The target is an OmpR/PhoB-type domain-containing protein from Actinoplanes.

Target sequence: MPNVVIMSRYRVLGPVRITGKPAAPCPPKARELLALLVLNANRPVPYSAITCELWAGDPPPSARANVRTYAAGLRQAGARVTATGDGYWLATDPHDVDLVRFRAAVARGRALRDAGDRMAAVATFRAAAAMWRGQALGDIPVGMLLRPWQAALDRERVILTEELAALLDRAPLVLS

Starting binder: SEKERKKRKEVKRLLLMAKVAFEFFLMRLGDYLKLVSDRHNAKGVERHEIDSTLEITVGYRINTIENLIEAIKVALSN

Computed backbone of the complex, before any changes:
């Protein structure tokens, strides 16, 4: 029996969003901060990493106040962001991140394929592909720390597409 | 001289970015080494997940550092 479908609280496989109540719009810089924290969930992210990501090593004099404002806005939008002595971190259950759910689905599909259950593997891969809503991190500026992650996530999607196509190619076309 | 001031500012910015990228990689290094250790006994789904995580996270972080080092070399050559 599949579990009840609950949307992931943090979504990065497309436009960067927080799913929950209340859902308030956040500016792109705040969502850039969110993406950095989500991709490093449950670990402190130092202030130096945040400023390098957001301002490419050339932060404004107001950078610390700006980051505080972005973190407060993310909290108001429902993110569990905590300030530390020299940075921020986001606490979350891994299942609240769409990327984690996607990777679990891909792994399950590969196991089904390896076990010979081709039709279940195809269905599972299609469900994993459906979690994508566009380019990873597609509506925020991406700096030096996020850009490699964006590239890697988009590559994961391509790899899945190729594996799904390979399974479909082995589909018997017995109508000849 | 104005061109040289701009060049020095750009090099300093790139050095800061490389330092941060390297420190960020080192912060995660213990996790990556544990994944490598766990991979030796992993099979099936677990192995695929470890391989995907290592390739995506470790490889791309190293490439970021290498690209910043190359950008510094180019900036110093101009």
């Amino acid at each position: 029996m599949p579990n009840v479908v609950i949307m992931s609280r943090y979504r990065v496989l497309g436009p960067v969003r927080i799913t929950g109540k209340p859902a308030a719009p956040c500016p792109p810089k705040a969502r850039e901060l969110l993406a950095l924290l989500v991709l490093n969930a449950n670990r402190p992210v130092p202030y130096s990493a945040i400023t390098c990501e957001l301002w490419a090593g050339d932060p404004p004099p107001s950078a610390r106040a700006n980051v505080r404002t972005y973190a407060a806005g993310l909290r108001q939008a429902g993110a569990r962001v905590t300030a530390t002595g020299d940075g921020y971190w986001l606490a979350t259950d891994p299942h609240d991140v769409d990327l984690v759910r996607f990777r679990a689905a891909v792994a399950r599909g590969r196991a089904l394929r390896d076990a010979g259950d081709r039709m279940a593997a195809v269905a599972t891969f299609r469900a994993a592909a459906a979690m994508w809503r566009g380019q990873a991190l597609g509506d925020i500026p991406v700096g030096m720390l996020l850009r490699p992650w964006q590239a890697a996530l988009d590559r994961e999607r391509v790899i899945l597409t190729e594996e799904l196509a390979a399974l479909l190619d082995r589909a018997p076309l017995v109508l000849s | 001289s104005e061109k040289e001031r701009k060049k020095r500012k750009e090099v300093k910015r790139l050095l800061l970015m490389a330092k941060v990228a390297f420190e960020f990689f080192l912060m995660r290094l213990g996790d990556y080494l544990k994944l490598v250790s766990d991979r030796h006994n992993a099979k099936g789904v677990e192995r695929h997940e470890i391989d995907s995580t290592l390739e995506i996270t470790v490889g791309y972080r190293i490439n970021t550092i290498e690209n910043l080092i190359e950008a510094i070399k180019v900036a110093l050559s101009n």

Every structure and outcome here is a model's prediction, not a laboratory measurement.

## Mutant 1: p.Arg13Leu/p.Tyr60Asp

In the starting binder, the initial baseline, Arg13 (helix 1) hydrogen-bonds to the backbone of target Ala56, and Tyr60 (helix 2) lies against target Pro148, Ala151 and Ala152. The pair greatly weakens predicted binding. No reliable pose emerges. Leucine cannot make that hydrogen bond, and aspartate probably suits the nonpolar patch poorly, but either could be responsible.

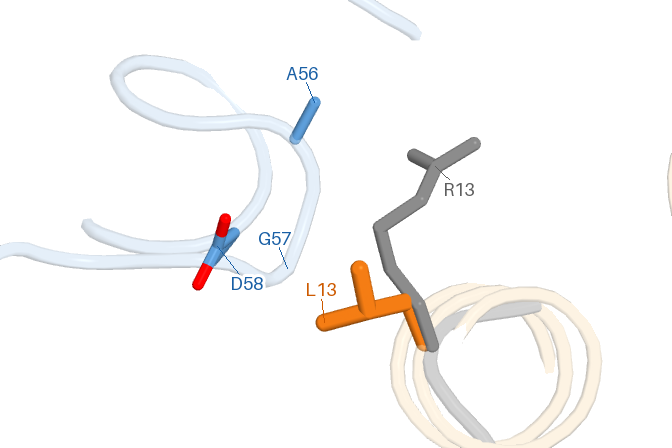
p.Arg13Leu overlaid on the baseline pose near target Ala56, Gly57 and Asp58, with the old side chain gray, the new one orange and target residues blue. In every panel, a dashed line is a polar contact in that particular model; the description keeps to bonds found in a majority of the models.

## Mutant 2: p.Asn63Ile

Binder Asn63, in helix 2, has no lasting target contact. For p.Asn63Ile, the model expects binding to fall. Isoleucine reaches target Pro148, but binder Ile56 leaves target Ala152 and binder Arg61 leaves target Trp149. This rearrangement may outweigh the gain.

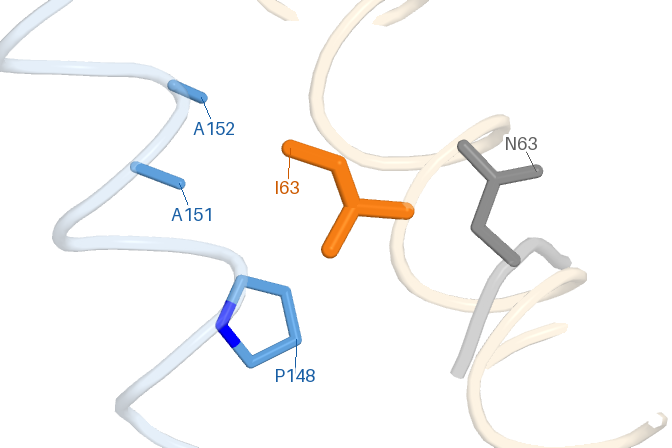
p.Asn63Ile near target Pro148, Ala151 and Ala152.

## Mutant 3: p.Arg28Asn/p.Asn63Ile

The same isoleucine is paired with a mutation of helix 1's Arg28, which hydrogen-bonds to target Asn40 beside the like-charged target Arg43. If both are made, predicted binding is comparable. Neither new residue holds a contact, while binder Met27 meets target Arg43. Relief of repulsion may offset the lost bond. The baseline stays.

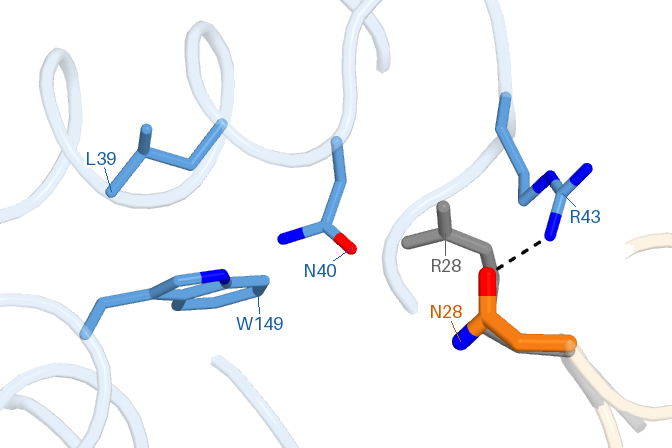
p.Arg28Asn near target Leu39, Asn40, Arg43 and Trp149.

## Mutant 4: p.Met17Arg/p.Phe24Met

In helix 1, Met17 touches target Ala56 and Met144, and Phe24 touches target Asn40, Ala49, Leu145 and Trp149. Once both mutations are introduced, the design becomes a tighter binder in the model, and the new baseline. Arg17 keeps both partners, while Met24 keeps only Leu145. The pose shifts and binder Ser52 hydrogen-bonds to target Glu156, which may explain the gain. Neither mutation is tested alone.

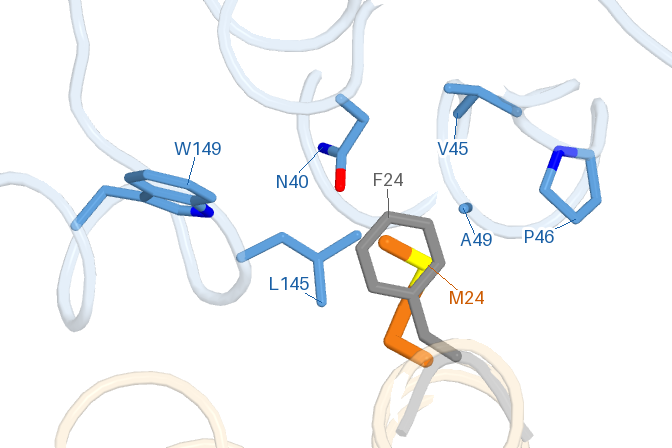
p.Phe24Met near target Asn40, Ala49, Leu145 and Trp149.

## Mutant 5: p.Arg17Gln/p.Val20Thr

Binder Arg17 rests on target Ala56 and Met144, and nearby Val20 on target Ser48, Ala49, Cys52 and Leu145. These mutations weaken modelled binding to the target. In a shifted pose, Gln17 trades Ala56 for Cys52, and Thr20 keeps only Ala49 and Cys52. A hydroxyl may fit this largely nonpolar patch poorly.

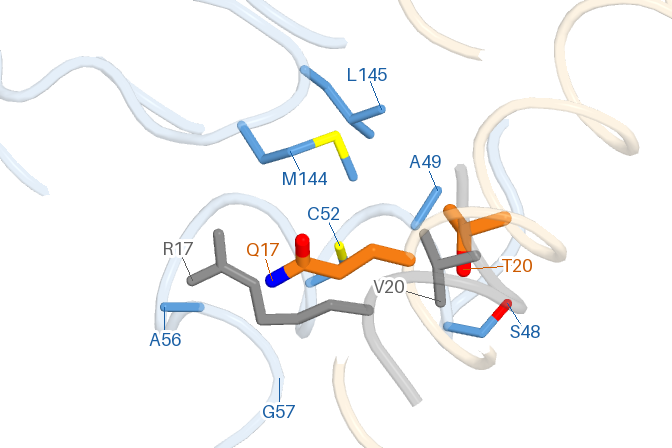
p.Arg17Gln/p.Val20Thr near target Ser48, Ala49, Cys52, Ala56, Met144 and Leu145.

## Mutant 6: p.Val20Ser/p.Glu49Ala

Binder Val20 occupies that patch, while Glu49 in helix 2 leans on target Arg103. The pair sharply weakens predicted binding. Ser20 hydrogen-bonds to the backbone of target Ser48, Ala49 of the binder meets target Ile159, and binder Ser52 loses target Glu156 as the pose moves. The new bond apparently cannot replace the lost packing.

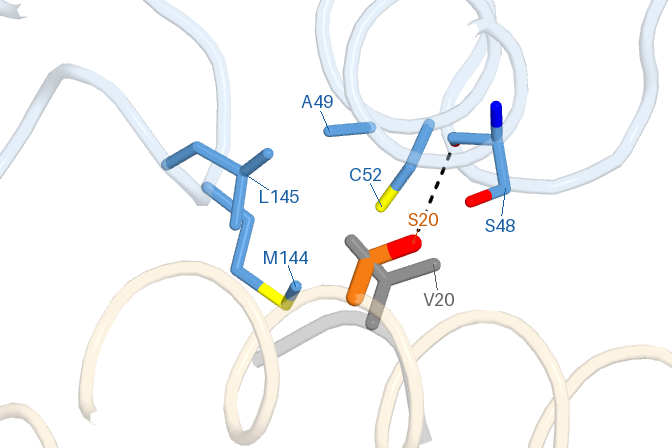
p.Val20Ser near target Ser48, Ala49, Cys52, Met144 and Leu145.

## Mutant 7: p.Lys9Thr/p.Val20Ala

Lys9, in helix 1, only grazes target Asp58, whereas binder Val20 nestles against target Ala49 and Cys52. For this pair, the model expects binding to fall steeply. It finds no dependable pose. Alanine is nonpolar but small, so valine's bulk may matter too, although Thr9 could contribute.

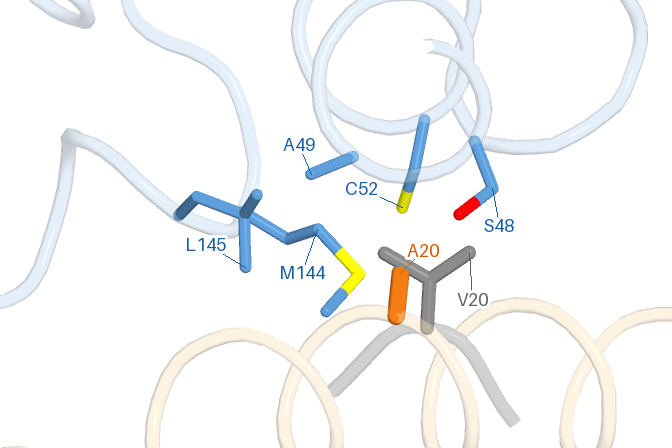
p.Val20Ala near target Ser48, Ala49, Cys52, Met144 and Leu145.

## Mutant 8: p.Ala42Gly/p.Glu55Gln

Ala42, in the binder's loop, has no steady partner, and Glu55 in helix 2 forms a salt bridge with target Arg155. If both are mutated, predicted binding is much poorer. Gln55 still hydrogen-bonds to Arg155 but lacks the complementary charge. Glycine may also loosen the loop.

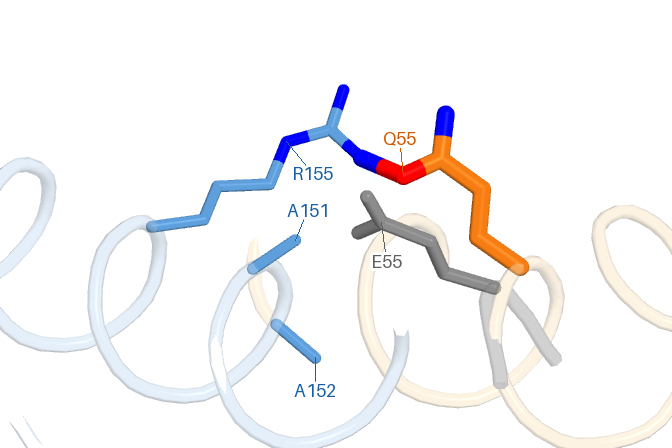
p.Glu55Gln near target Ala151, Ala152 and Arg155.

## Mutant 9: p.Lys9Arg/p.Arg28Val

Binder Lys9 brushes target Asp58, and binder Arg28 hydrogen-bonds to target Asn40 and lies against target Trp149. Once these mutations are introduced, the design becomes a far weaker binder in the model. The pose shifts, and neither new residue holds a contact. Valine probably lacks the reach and polar tip this site uses.

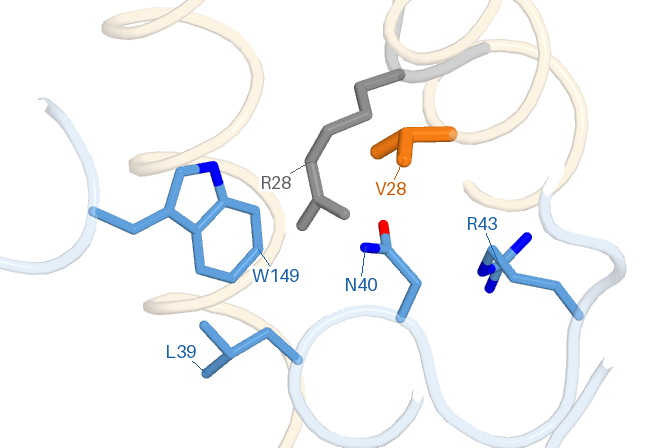
p.Arg28Val near target Leu39, Asn40, Arg43 and Trp149.

## Mutant 10: p.Lys9Ser/p.Glu55Lys

Binder Lys9 skims target Asp58, while binder Glu55 pairs with target Arg155. These mutations greatly weaken modelled binding to the target. No pose is convincing. Lys55 would face a like charge, a plausible cause, though Ser9's share is unknown.

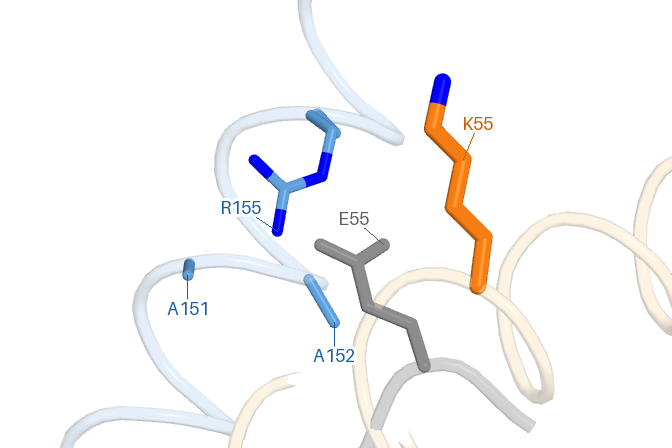
p.Glu55Lys overlaid on the baseline pose near target Ala151, Ala152 and Arg155.

## Mutant 11: p.Arg13Lys/p.Ser52Tyr

Binder Arg13 hydrogen-bonds to the backbone of target Ala56, and Ser52 in helix 2 to target Glu156. The pair weakens predicted binding. Tyr52 keeps its bond and adds target Arg103, Val106 and Arg110, but Lys13 loses its hold and the pose moves. The added packing may not repay the loss of arginine's anchor.

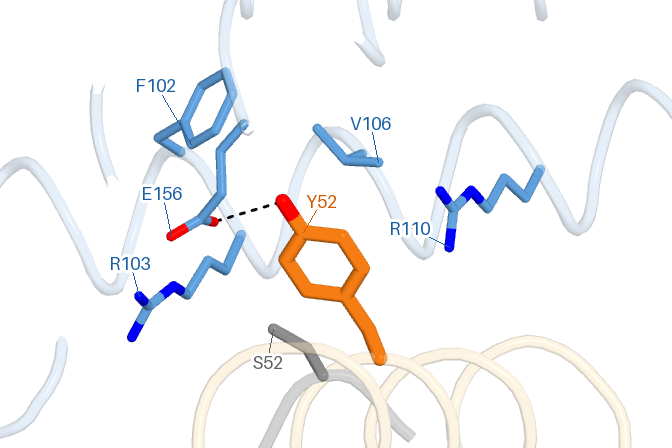
p.Ser52Tyr near target Arg103, Val106, Arg110 and Glu156, with the baseline overlaid on the new pose.

## Mutant 12: p.Glu49Val

Binder Glu49 sits against target Arg103. For p.Glu49Val, the model expects binding to fall sharply. Valine meets target Arg110 instead, and binder Ser52 loses target Glu156. The acid may help position helix 2 in this baseline.

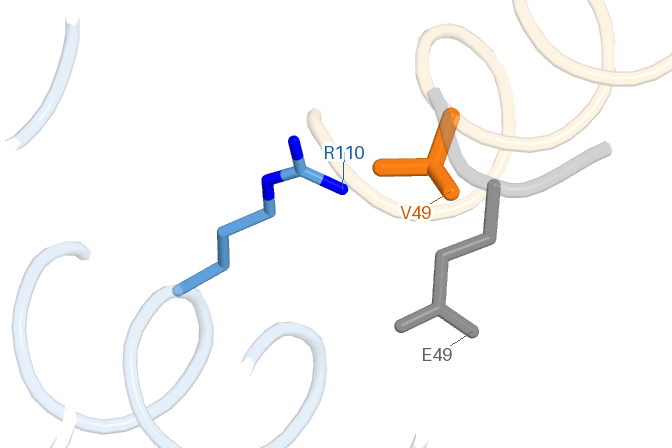
p.Glu49Val near target Arg110, with the baseline overlaid on the new pose.

## Mutant 13: p.Ile72Thr

Binder Ile72, late in helix 2, makes no lasting target contact. If p.Ile72Thr is made, predicted binding is far poorer. The model settles on no pose. Contacts do not explain this, though isoleucine might support this baseline's fold.

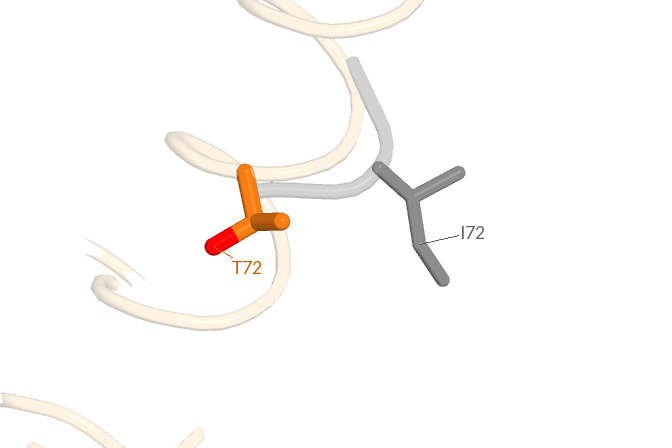
p.Ile72Thr overlaid on the baseline pose, with no target residue close enough to draw.

## Mutant 14: p.Asn67Leu

Asn67, in helix 2, just reaches target Met144. Once p.Asn67Leu is introduced, the design becomes a tighter binder in the model and takes over as baseline. Leucine's contact is equally faint, but binder Arg17 gains target Cys52 and binder Glu46 forms a salt bridge with target Arg110. The benefit may be indirect, since leucine favors helices more than asparagine does.

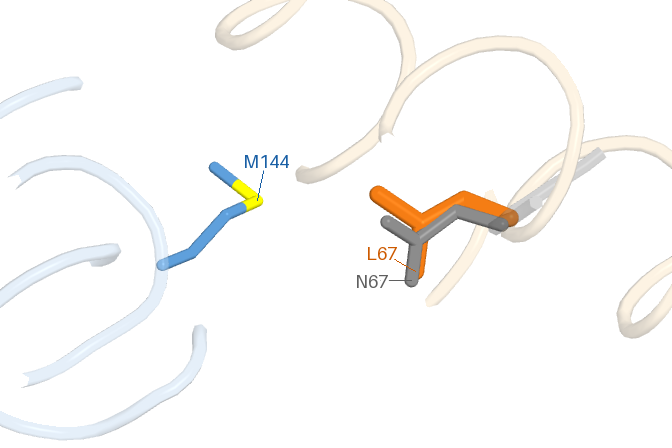
p.Asn67Leu near target Met144.

## Mutant 15: p.Met24Phe/p.His48Asp

Binder Met24 touches target Leu145, and His48 in helix 2 touches target Val106 and hydrogen-bonds to target Arg110. These mutations strengthen modelled binding to the target, and both enter the baseline. The restored Phe24 covers target Ala49 as well as Leu145. Asp48 forms a salt bridge with Arg110, despite lying near target Glu156, and binder Arg47 pairs with target Glu163. Binder Glu46 and Glu49 lose salt bridges. Better packing, better charge pairing or both could be responsible.

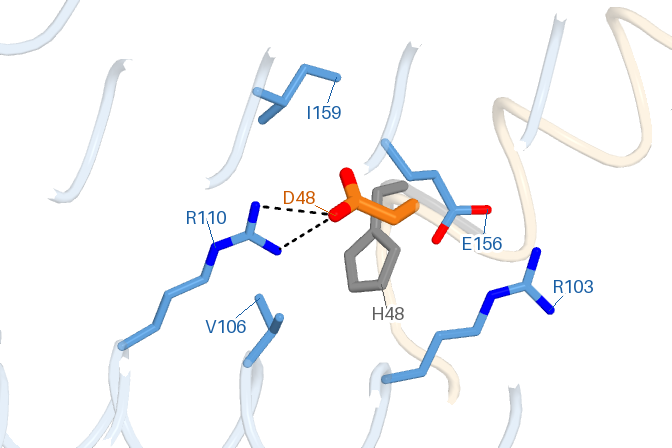
p.His48Asp near target Arg103, Val106, Arg110 and Glu156.

## Mutant 16: p.Glu49Val/p.Ile72Thr

Binder Glu49 still touches target Arg103, and binder Ile72 has no steady partner. Together, the mutations have essentially no effect on predicted binding, and the baseline stays. Val49 keeps Arg103, while Thr72 makes no stable contact. Each was very costly earlier, so perhaps the intervening mutations make the binder more tolerant.

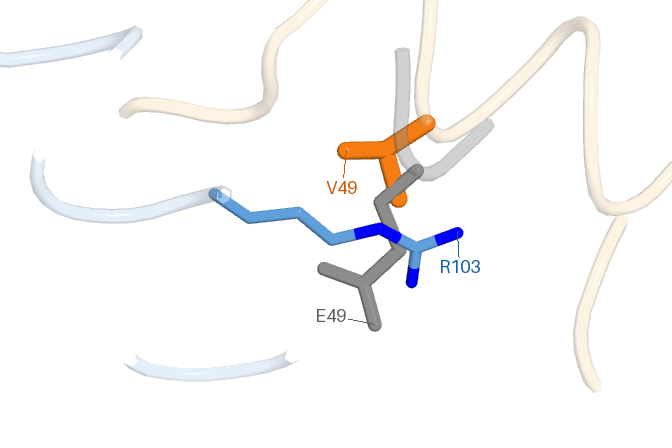
p.Glu49Val near target Arg103.

## Mutant 17: p.Arg28Asn

Binder Arg28 hydrogen-bonds to target Asn40 and the backbone of target Leu39, and rests on target Trp149. For p.Arg28Asn, the model expects binding to fall. Asparagine merely grazes target Arg43. Arginine's contacts now seem to outweigh repulsion from Arg43. In mutant 3, where the swap came with another mutation, it had fewer to lose.

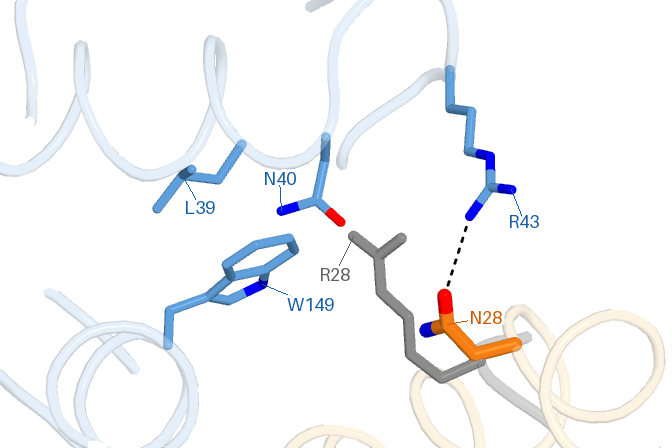
p.Arg28Asn near target Leu39, Asn40, Arg43 and Trp149.

## Sequence and interface

The overall best is mutant 15, which differs from the start by p.Met17Arg/p.His48Asp/p.Asn67Leu. It is predicted to bind far better, with a confidently modelled interface.

Final binder: SEKERKKRKEVKRLLLRAKVAFEFFLMRLGDYLKLVSDRHNAKGVERDEIDSTLEITVGYRINTIELLIEAIKVALSN

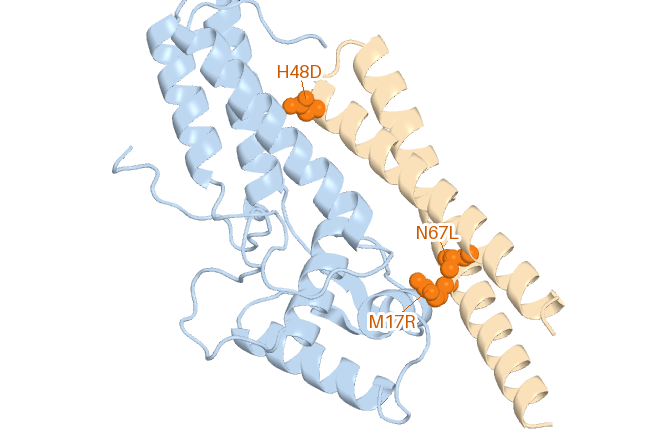
The final complex, with the target pale blue, the binder pale orange and side chains that differ from the start as orange spheres.

On binder helix 1, the predictions favor nonpolar Val20 and Phe24 over the patch formed by target Ala49, Cys52, Met144 and Leu145. Long arginines flank them: Arg13 and Arg17 reach target Ala56, and Arg28 reaches target Leu39 and Asn40.

On helix 2, they favor acids at 48 and 55 facing target Arg110 and Arg155, a hydrogen-bond donor at 52 for target Glu156, and bulky Ile56 and Tyr60 around target Pro148. Leucine suits position 67.

They disfavor small or polar residues at 20, loss of the charge at 55, and replacement of Arg13 or Arg28, though much of this evidence comes from paired mutations. Tolerance at binder positions 49 and 72 appears to depend on the rest of the sequence.